The binder covered a largely helical surface of a DUF4810 domain-containing protein from Bacteroidota, where aromatic and aliphatic side chains lay among acidic and basic ones.

Target sequence: MKKLKYLSTAFILMLTISSCTTQKPLYNWKGYDNAVYAYTKNADESSIEDLTKIYDKLIEKPAGTRKTPPPGVCADYGYILIKKGDIAKGKELLIKETVLYPESKPFIDRIIKRIEQ

Starting design, a helical minibinder of 93 residues: SDDDDAEDLEELIEVLETNFFKAVKKVAELDDDDVSDDDIEEFLEFMRLSNILIKKASPAQIRKILKKAKENPEKVDIDILRKLAKAIIEANQ

Predicted structure:
């Protein structure tokens, strides 16, 4: 179904507003573009590991003017961990995404509910 | 190249926000079984691709997206974003 496209679009809209309003970057993106590109092309074990290393940095030491991980990072990392079997840490990150970015809560709550069943 | 570029970005933001609220209302009406693994992965991919677009899309590419959105408000979807993000990424490699 295509229903989730509109949620994704609006979540990105929130990112766009944040990026365009400052002279300094709102988030520390360190290597994000390269890691996402490699993952999008290959989706192999190496690219997944590289992406999660970047995500660890963004979550552990968030910088930029907002001092938070960028939108979607916690959700993406959380879902990767759930697929790898680390359900507890994955759910923790999904919950963190909804706290940082409440607009995602309706979608993320559905993911969490599925995992708990 | 000036205030027009910022206005185009703000218009894109408004179009996308409107579609977000429509989608949120529909998700609230779904049964738990209606959200598939493919839907989740598509959502997360959309977030990743859109972060790249927002950082690297030129004003001309933004205006192209806006033109397509005005022609058909339901055409902003992940396949269009995949094509644009792929082109931007490859042009920068």
């Amino acid at each position: 179904m295509k229903k989730l496209k509109y949620l994704s679009t609006a979540f990105i809209l929130m990112l766009t507003i944040s990026s365009c309003t400052t002279q300094k970057p709102l988030y520390n993106w360190k290597g994000y573009d390269n890691a996402v590109y490699a993952y999008t092309k290959n989706a192999d074990e190496s690219s997944i590991e590289d992406l999660t290393k970047i995500y660890d940095k963004l979550i552990e030491k968030p910088a930029g003017t907002r001092k938070t991980p960028p939108p979607g990072v916690c959700a993406d990392y959380g879902y990767i961990l759930i697929k790898k079997g680390d359900i507890a840490k994955g759910k923790e990150l999904l919950i963190k995404e909804t706290v940082l970015y409440p607009e995602s809560k309706p979608f993320i709550d559905r993911i969490i509910k599925r995992i708990e069943q | 190249s000036d205030d027009d570029d910022a206005e185009d970005l703000e218009e894109l933001i408004e179009v996308l926000e409107t579609n977000f609220f429509k989608a949120v209302k529909k998700v609230a009406e779904l049964d738990d079984d209606d959200v598939s693994d493919d839907d989740i992965e598509e959502f997360l991919e959309f977030m990743r691709l859109s972060n790249i677009l927002i950082k690297k899309a030129s004003p001309a590419q933004i205006r192209k997206i806006l033109k397509k959105a005005k022609e058909n408000p339901e055409k902003v979807d992940i396949d269009i974003l995949r094509k644009l993000a792929k082109a931007i990424i490859e042009a920068n490699q």

All complex structures were predicted, and effects on binding were computed from their interfaces rather than measured. Each variant was made from, and compared with, the best design up to that point, called the parent sequence. Substitutions always refer to the binder.

## Variant 1: K55A

K55A, in helix 2, outperformed the starting design in silico. Lys55 had rested against target Trp29 and formed a salt bridge with target Asp33. Alanine kept only the tryptophan contact, and the binder shifted its position. A small nonpolar group may have settled beside the indole ring well enough to outweigh the lost ion pair. The substitution was carried forward.

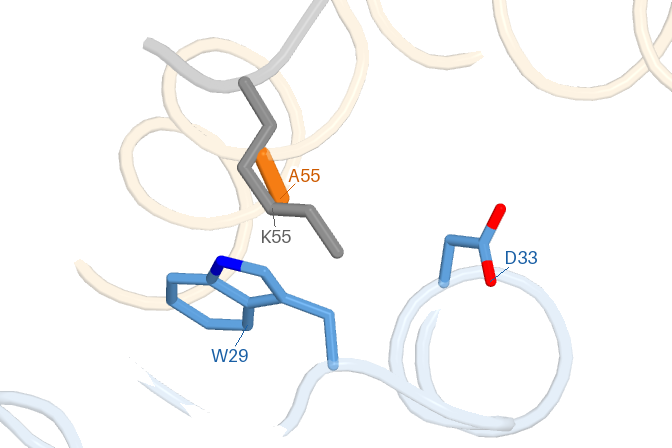
K55A, with the old side chain in gray, the new one in orange, and target Trp29 and Asp33 in blue. Only one of the repeated predictions is pictured each time, with dashes for its possible hydrogen bonds; some don't hold up in repeat predictions, and the text doesn't count them.

## Variant 2: L44D/E45N

The helix 2 pair L44D/E45N underperformed the parent sequence by a wide margin. Leu44 had lain against target Ala75, Asp76 and Tyr79, whereas Glu45 only grazed target Thr40. The variant could not be placed reliably on the target. A carboxylate forced into a mostly nonpolar site beside another aspartate was the likeliest cause, although neither substitution was tested alone.

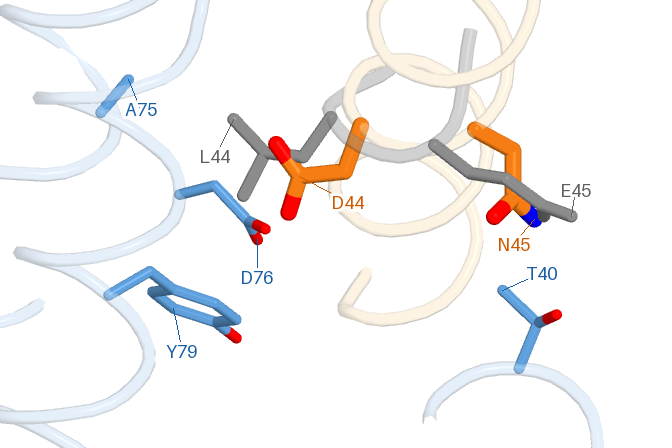
L44D/E45N with target Thr40, Ala75, Asp76 and Tyr79.

## Variant 3: E17I/I40L

With E17I/I40L, computed performance was essentially unchanged, and the parent sequence was kept. In helix 1, position 17 exchanged target Ile12 for Phe11. In helix 2, Leu40 kept the isoleucine's contact with target Ile111, left Tyr79, and reached Phe107, Arg110 and Arg114. This patch appeared to accept either aliphatic shape.

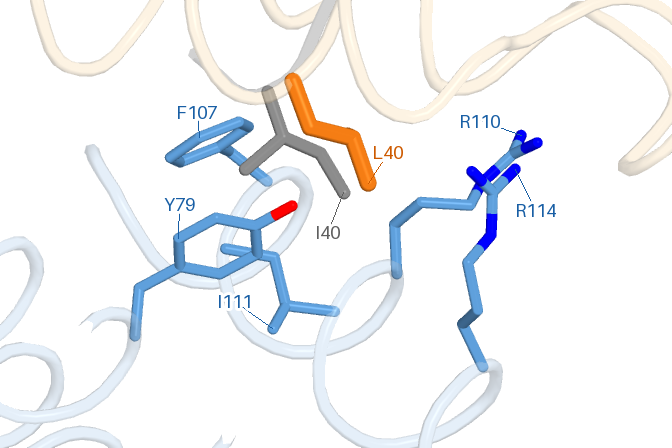
I40L among target Tyr79, Phe107, Arg110, Ile111 and Arg114.

## Variant 4: D37P/E41D

D37P/E41D, early in helix 2, roughly matched the parent sequence and was not adopted. Proline replaced a hydrogen bond to target Tyr79 and a salt bridge to Arg114 with simple packing against that arginine. The short Asp41 scarcely reached target Tyr79 and Lys83, both engaged by the glutamate. These polar links seemed dispensable, though a shifted pose and a new contact between binder Ile54 and target Trp29 may have compensated.

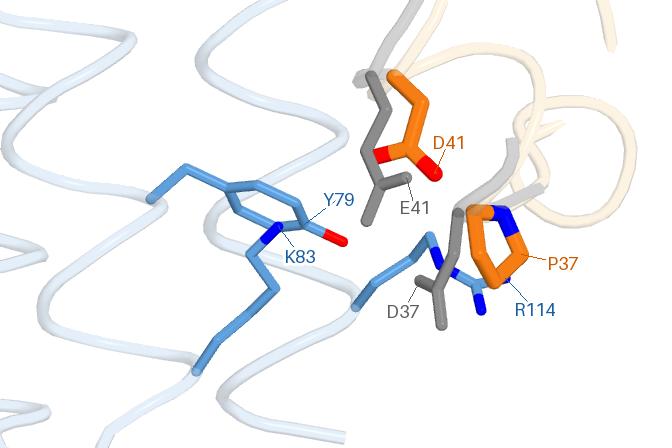
D37P/E41D beside target Tyr79, Lys83 and Arg114.

## Variant 5: V35Y/A55W

The variant carrying V35Y/A55W underperformed in silico. Tyr35, in the loop before helix 2, retained valine's contact with target Arg110 and backbone hydrogen bond to Arg114, and added packing on the latter. Trp55, like alanine, met only target Trp29. The pose moved and binder Val27 lost target Phe107, suggesting that the added bulk disturbed the fit.

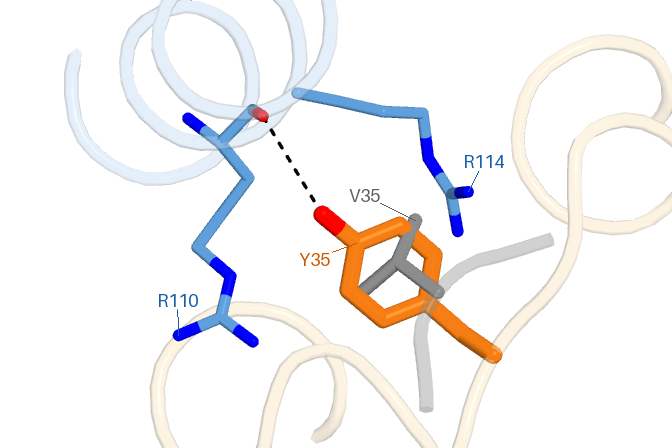
V35Y next to target Arg110 and Arg114.

## Variant 6: N51W/K56T

N51W/K56T, in helix 2, underperformed the parent sequence. Trp51 kept asparagine's packing on target Trp29 and Tyr32 and its hydrogen bond to the Pro71 backbone. It also spread onto target Pro70 and Pro71, but lost the hydrogen bond to Tyr32. Thr56 gave up lysine's salt bridge with target Asp33, and the binder shifted. Extra packing apparently did not repay the polar losses.

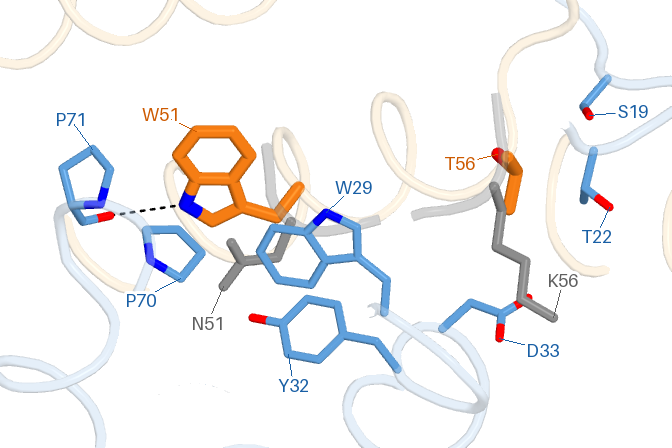
N51W/K56T near target Trp29, Tyr32, Asp33, Pro70 and Pro71, with the old binder laid onto the new pose.

## Variant 7: E41R/I89V

E41R/I89V performed on a par with the parent sequence, which stayed in place. Arg41 turned a salt bridge with target Lys83 into a meeting of like charges, but binder Asp37 paired with that lysine, perhaps offsetting the cost. In helix 4, Val89 touched target Asp33 and Tyr37 as isoleucine had.

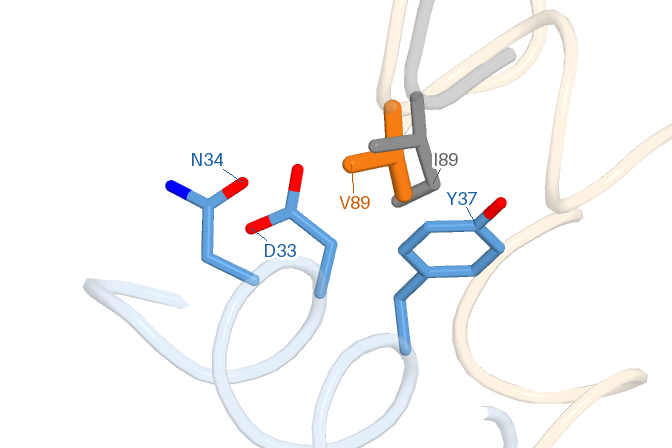
I89V with target Asp33, Asn34 and Tyr37.

## Variant 8: N51V/A55S

After N51V/A55S, the design underperformed severely in silico. Val51 still met target Trp29, but lost the packing on Tyr32 and asparagine's hydrogen bonds to that tyrosine and the target backbone at Pro71. Ser55 left target Trp29 and merely brushed Ser19. Losing polar bonds at one position and nonpolar contact at the other could both have contributed.

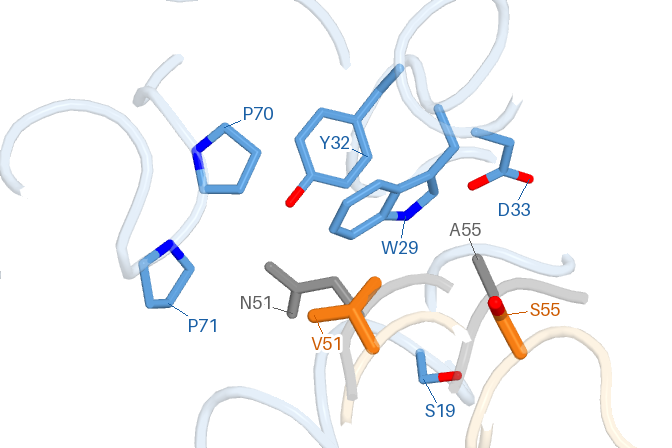
N51V/A55S with target Ser19, Trp29, Tyr32 and Pro71.

## Variant 9: A28V/F43V

A28V/F43V outperformed the parent sequence and replaced it. In helix 1, Ala28 had hardly reached target Pro106 and Arg110, whereas valine packed against the proline and made a backbone hydrogen bond to the arginine. In helix 2, Val43 preserved phenylalanine's contact with target Phe107, which binder Leu44 now reached too. Redistributing bulk may have seated the helices better, but the two contributions could not be separated.

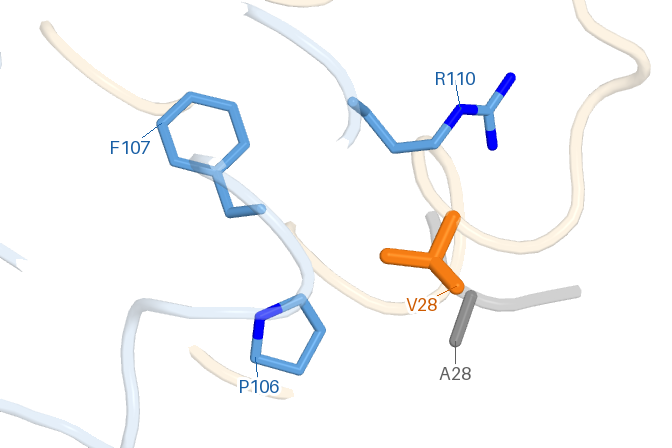
A28V beside target Pro106, Phe107 and Arg110.

## Variant 10: E10Q

The single substitution E10Q, in helix 1, underperformed in silico. Glu10 had no persistent partner in this parent sequence, and glutamine only skimmed target Thr16 and Ser19. Elsewhere, helix 1 gained contacts near the target's N-terminus while binder Phe21 lost target Glu103. The contacts offered no clear explanation.

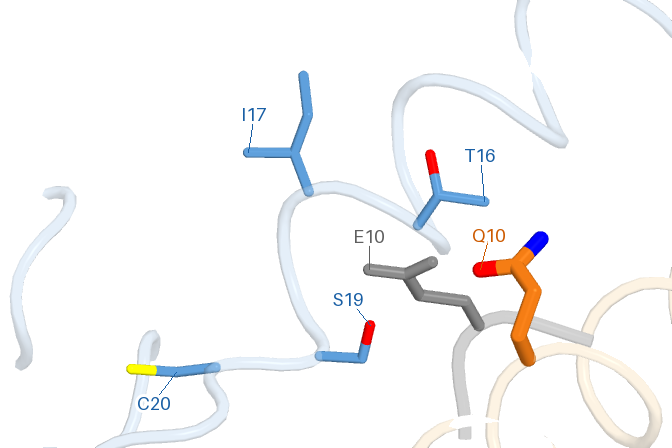
E10Q near target Thr16 and Ser19.

## Variant 11: L44Y/R48L

L44Y/R48L, midway along helix 2, greatly underperformed the parent sequence. Tyr44 kept leucine's contacts, added target Asp76 and Ile111, and hydrogen-bonded to the target backbone at Ala75. Arg48 had stretched across target Val36 and Tyr39 and formed a salt bridge with Asp76, but leucine reached only the valine. The lost ion pair, crowding by the new ring, or both may have been responsible.

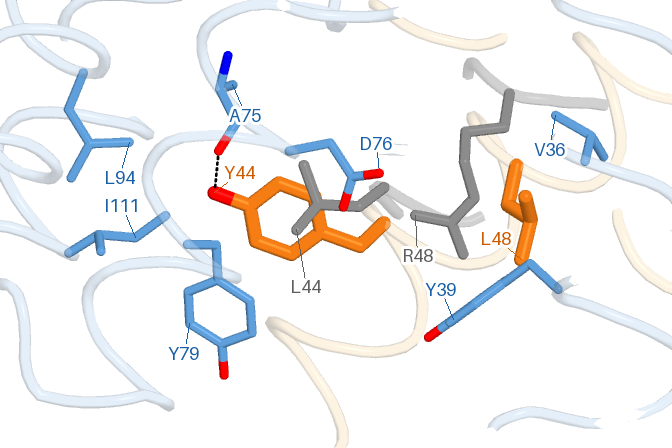
L44Y/R48L among target Val36, Tyr39, Ala75, Asp76, Tyr79 and Ile111.

## Variant 12: D37I/R48E

With D37I/R48E, the binder underperformed in silico. Ile37 leaned on target Arg114 without aspartate's salt bridge. Glu48 preserved arginine's packing on target Val36, Tyr39 and Asp76, but set a negative charge beside that aspartate. Because the packing survived, electrostatics seemed the better explanation, probably at position 48, since variant 4 had tolerated losing binder Asp37.

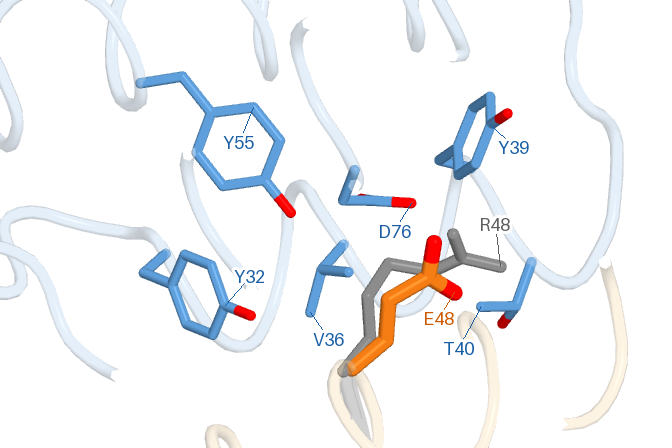
R48E with target Val36, Tyr39 and Asp76.

## Variant 13: E17I/L44V

The combination E17I/L44V underperformed the parent sequence by a large margin. Ile17 found target Phe11, where glutamate had lacked a stable partner. Val44 held target Phe107 and touched Asp76, but lost leucine's contacts with Ala75 and Tyr79. As E17I had been tolerated in variant 3, valine's shorter reach was the more probable cause.

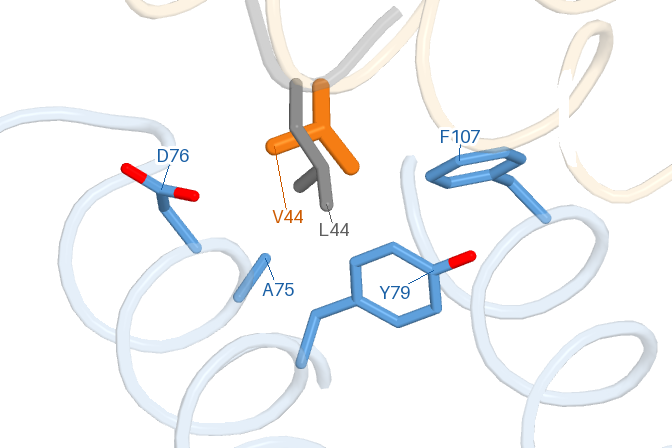
L44V with target Ala75, Asp76, Tyr79 and Phe107.

## Variant 14: I78A/I89L

I78A/I89L, both in helix 4, strongly outperformed the parent sequence in silico, and the pair was carried forward. Position 78 made no lasting target contact before or after, and Leu89 met the same target residues as isoleucine, Asp33 and Tyr37. Farther away, binder Leu9 gained target Leu26 and binder Phe20 gained target Glu103. The local contacts did not explain so large a gain; altered packing within the binder was one possibility.

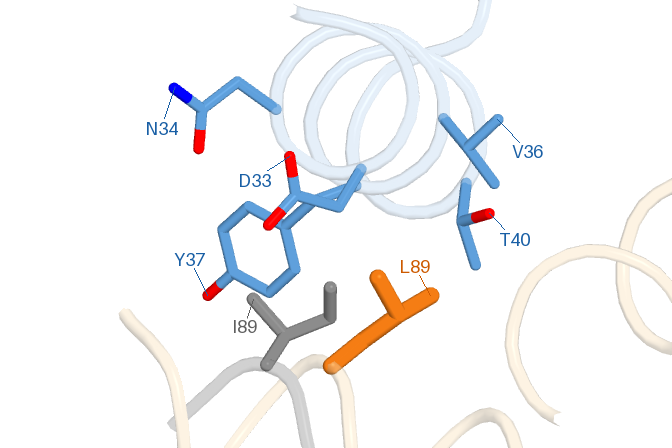
I89L beside target Asp33, Val36 and Tyr37.

## Variant 15: E10R/L89V

Introducing E10R/L89V made the design underperform heavily. In this parent sequence Glu10 formed a salt bridge with target Arg66, whereas Arg10 found no steady partner. Val89 retained target Asp33 and Tyr37, but the pose shifted and the recently gained contacts of binder Leu9 and Phe20 disappeared. A cost from charge reversal would agree with E10Q, though removing the leucine may also have mattered.

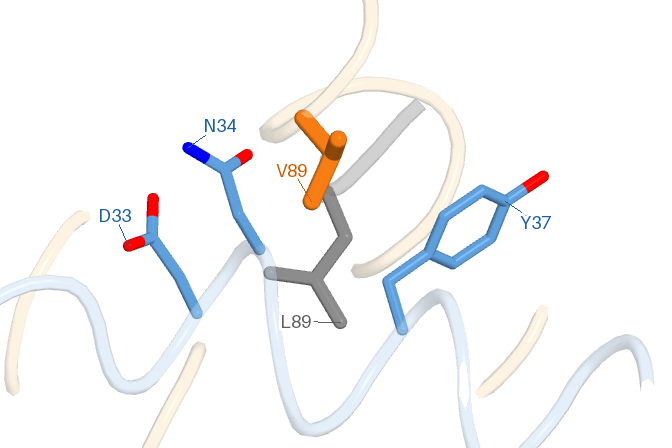
L89V near target Asp33, Asn34 and Tyr37, with the old binder laid onto the new pose.

## Variant 16: V43E/A55I

V43E/A55I underperformed the parent sequence drastically in silico. Glu43 remained against target Phe107, bringing a charged side chain to an aromatic surface that valine had covered. Ile55 kept target Trp29 and added Tyr32, while binder Phe20 lost target Glu103 and Ser104. Partial burial of the charge and excess bulk at position 55 were both plausible causes.

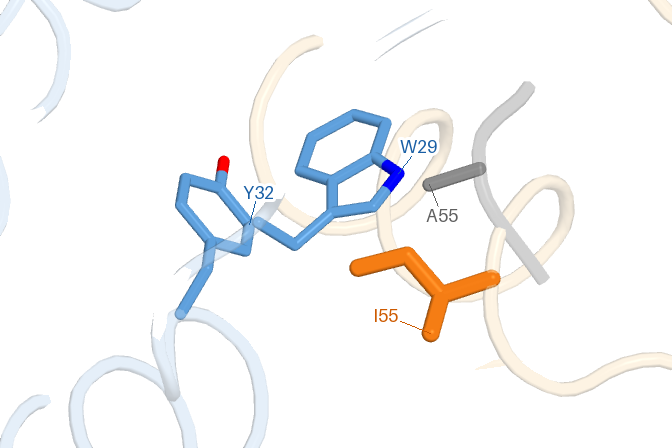
A55I against target Trp29 and Tyr32.

## The resulting design

Variant 14 was the best overall. It carried K55A, A28V/F43V and I78A/I89L, far outperformed the starting design in silico, and had a confidently predicted interface.

Final sequence: SDDDDAEDLEELIEVLETNFFKAVKKVVELDDDDVSDDDIEEVLEFMRLSNILIAKASPAQIRKILKKAKENPEKVDADILRKLAKAILEANQ

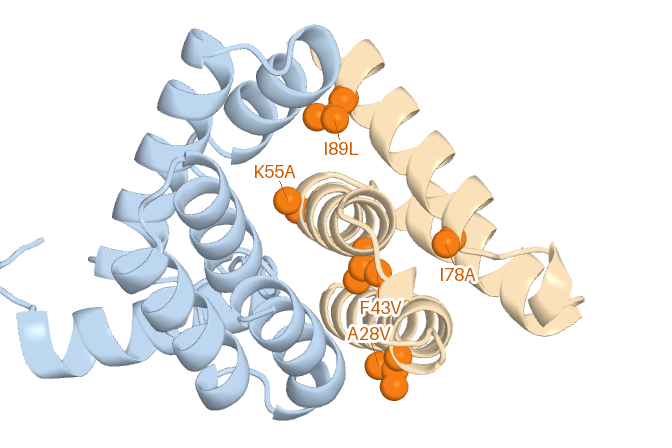
The whole final complex, with the target in pale blue, the binder in pale orange, and side chains that differ from the start as orange spheres.

## What the predictions favored

Helix 2 carried the center of the modelled interface. The predictions favored aliphatic side chains at binder positions 40, 43 and 44, over the target patch of Ala75, Tyr79, Phe107 and Ile111. Position 40 accepted isoleucine or leucine, but every variant replacing Leu44 fared far worse. Further along, the preferred binder residues were Arg48 opposite target Asp76, Asn51 bonding to target Tyr32 and the Pro71 backbone, a small Ala55 against target Trp29, and Lys56 opposite target Asp33.

On the flanks, the best model had binder Glu10 near target Arg66, Val28 on target Pro106 and Leu89 on target Tyr37, while the loop after helix 1 made backbone hydrogen bonds to target Arg110 and Arg114. The salt bridges from binder positions 37 and 41 appeared more negotiable.

The predictions disfavored acidic residues at binder positions 43, 44 and 48, loss of the acid at 10, hydrophobic replacements at 51, and large or polar side chains at 55. Only K55A and E10Q were tested alone, so the other preferences remained inferences from paired substitutions.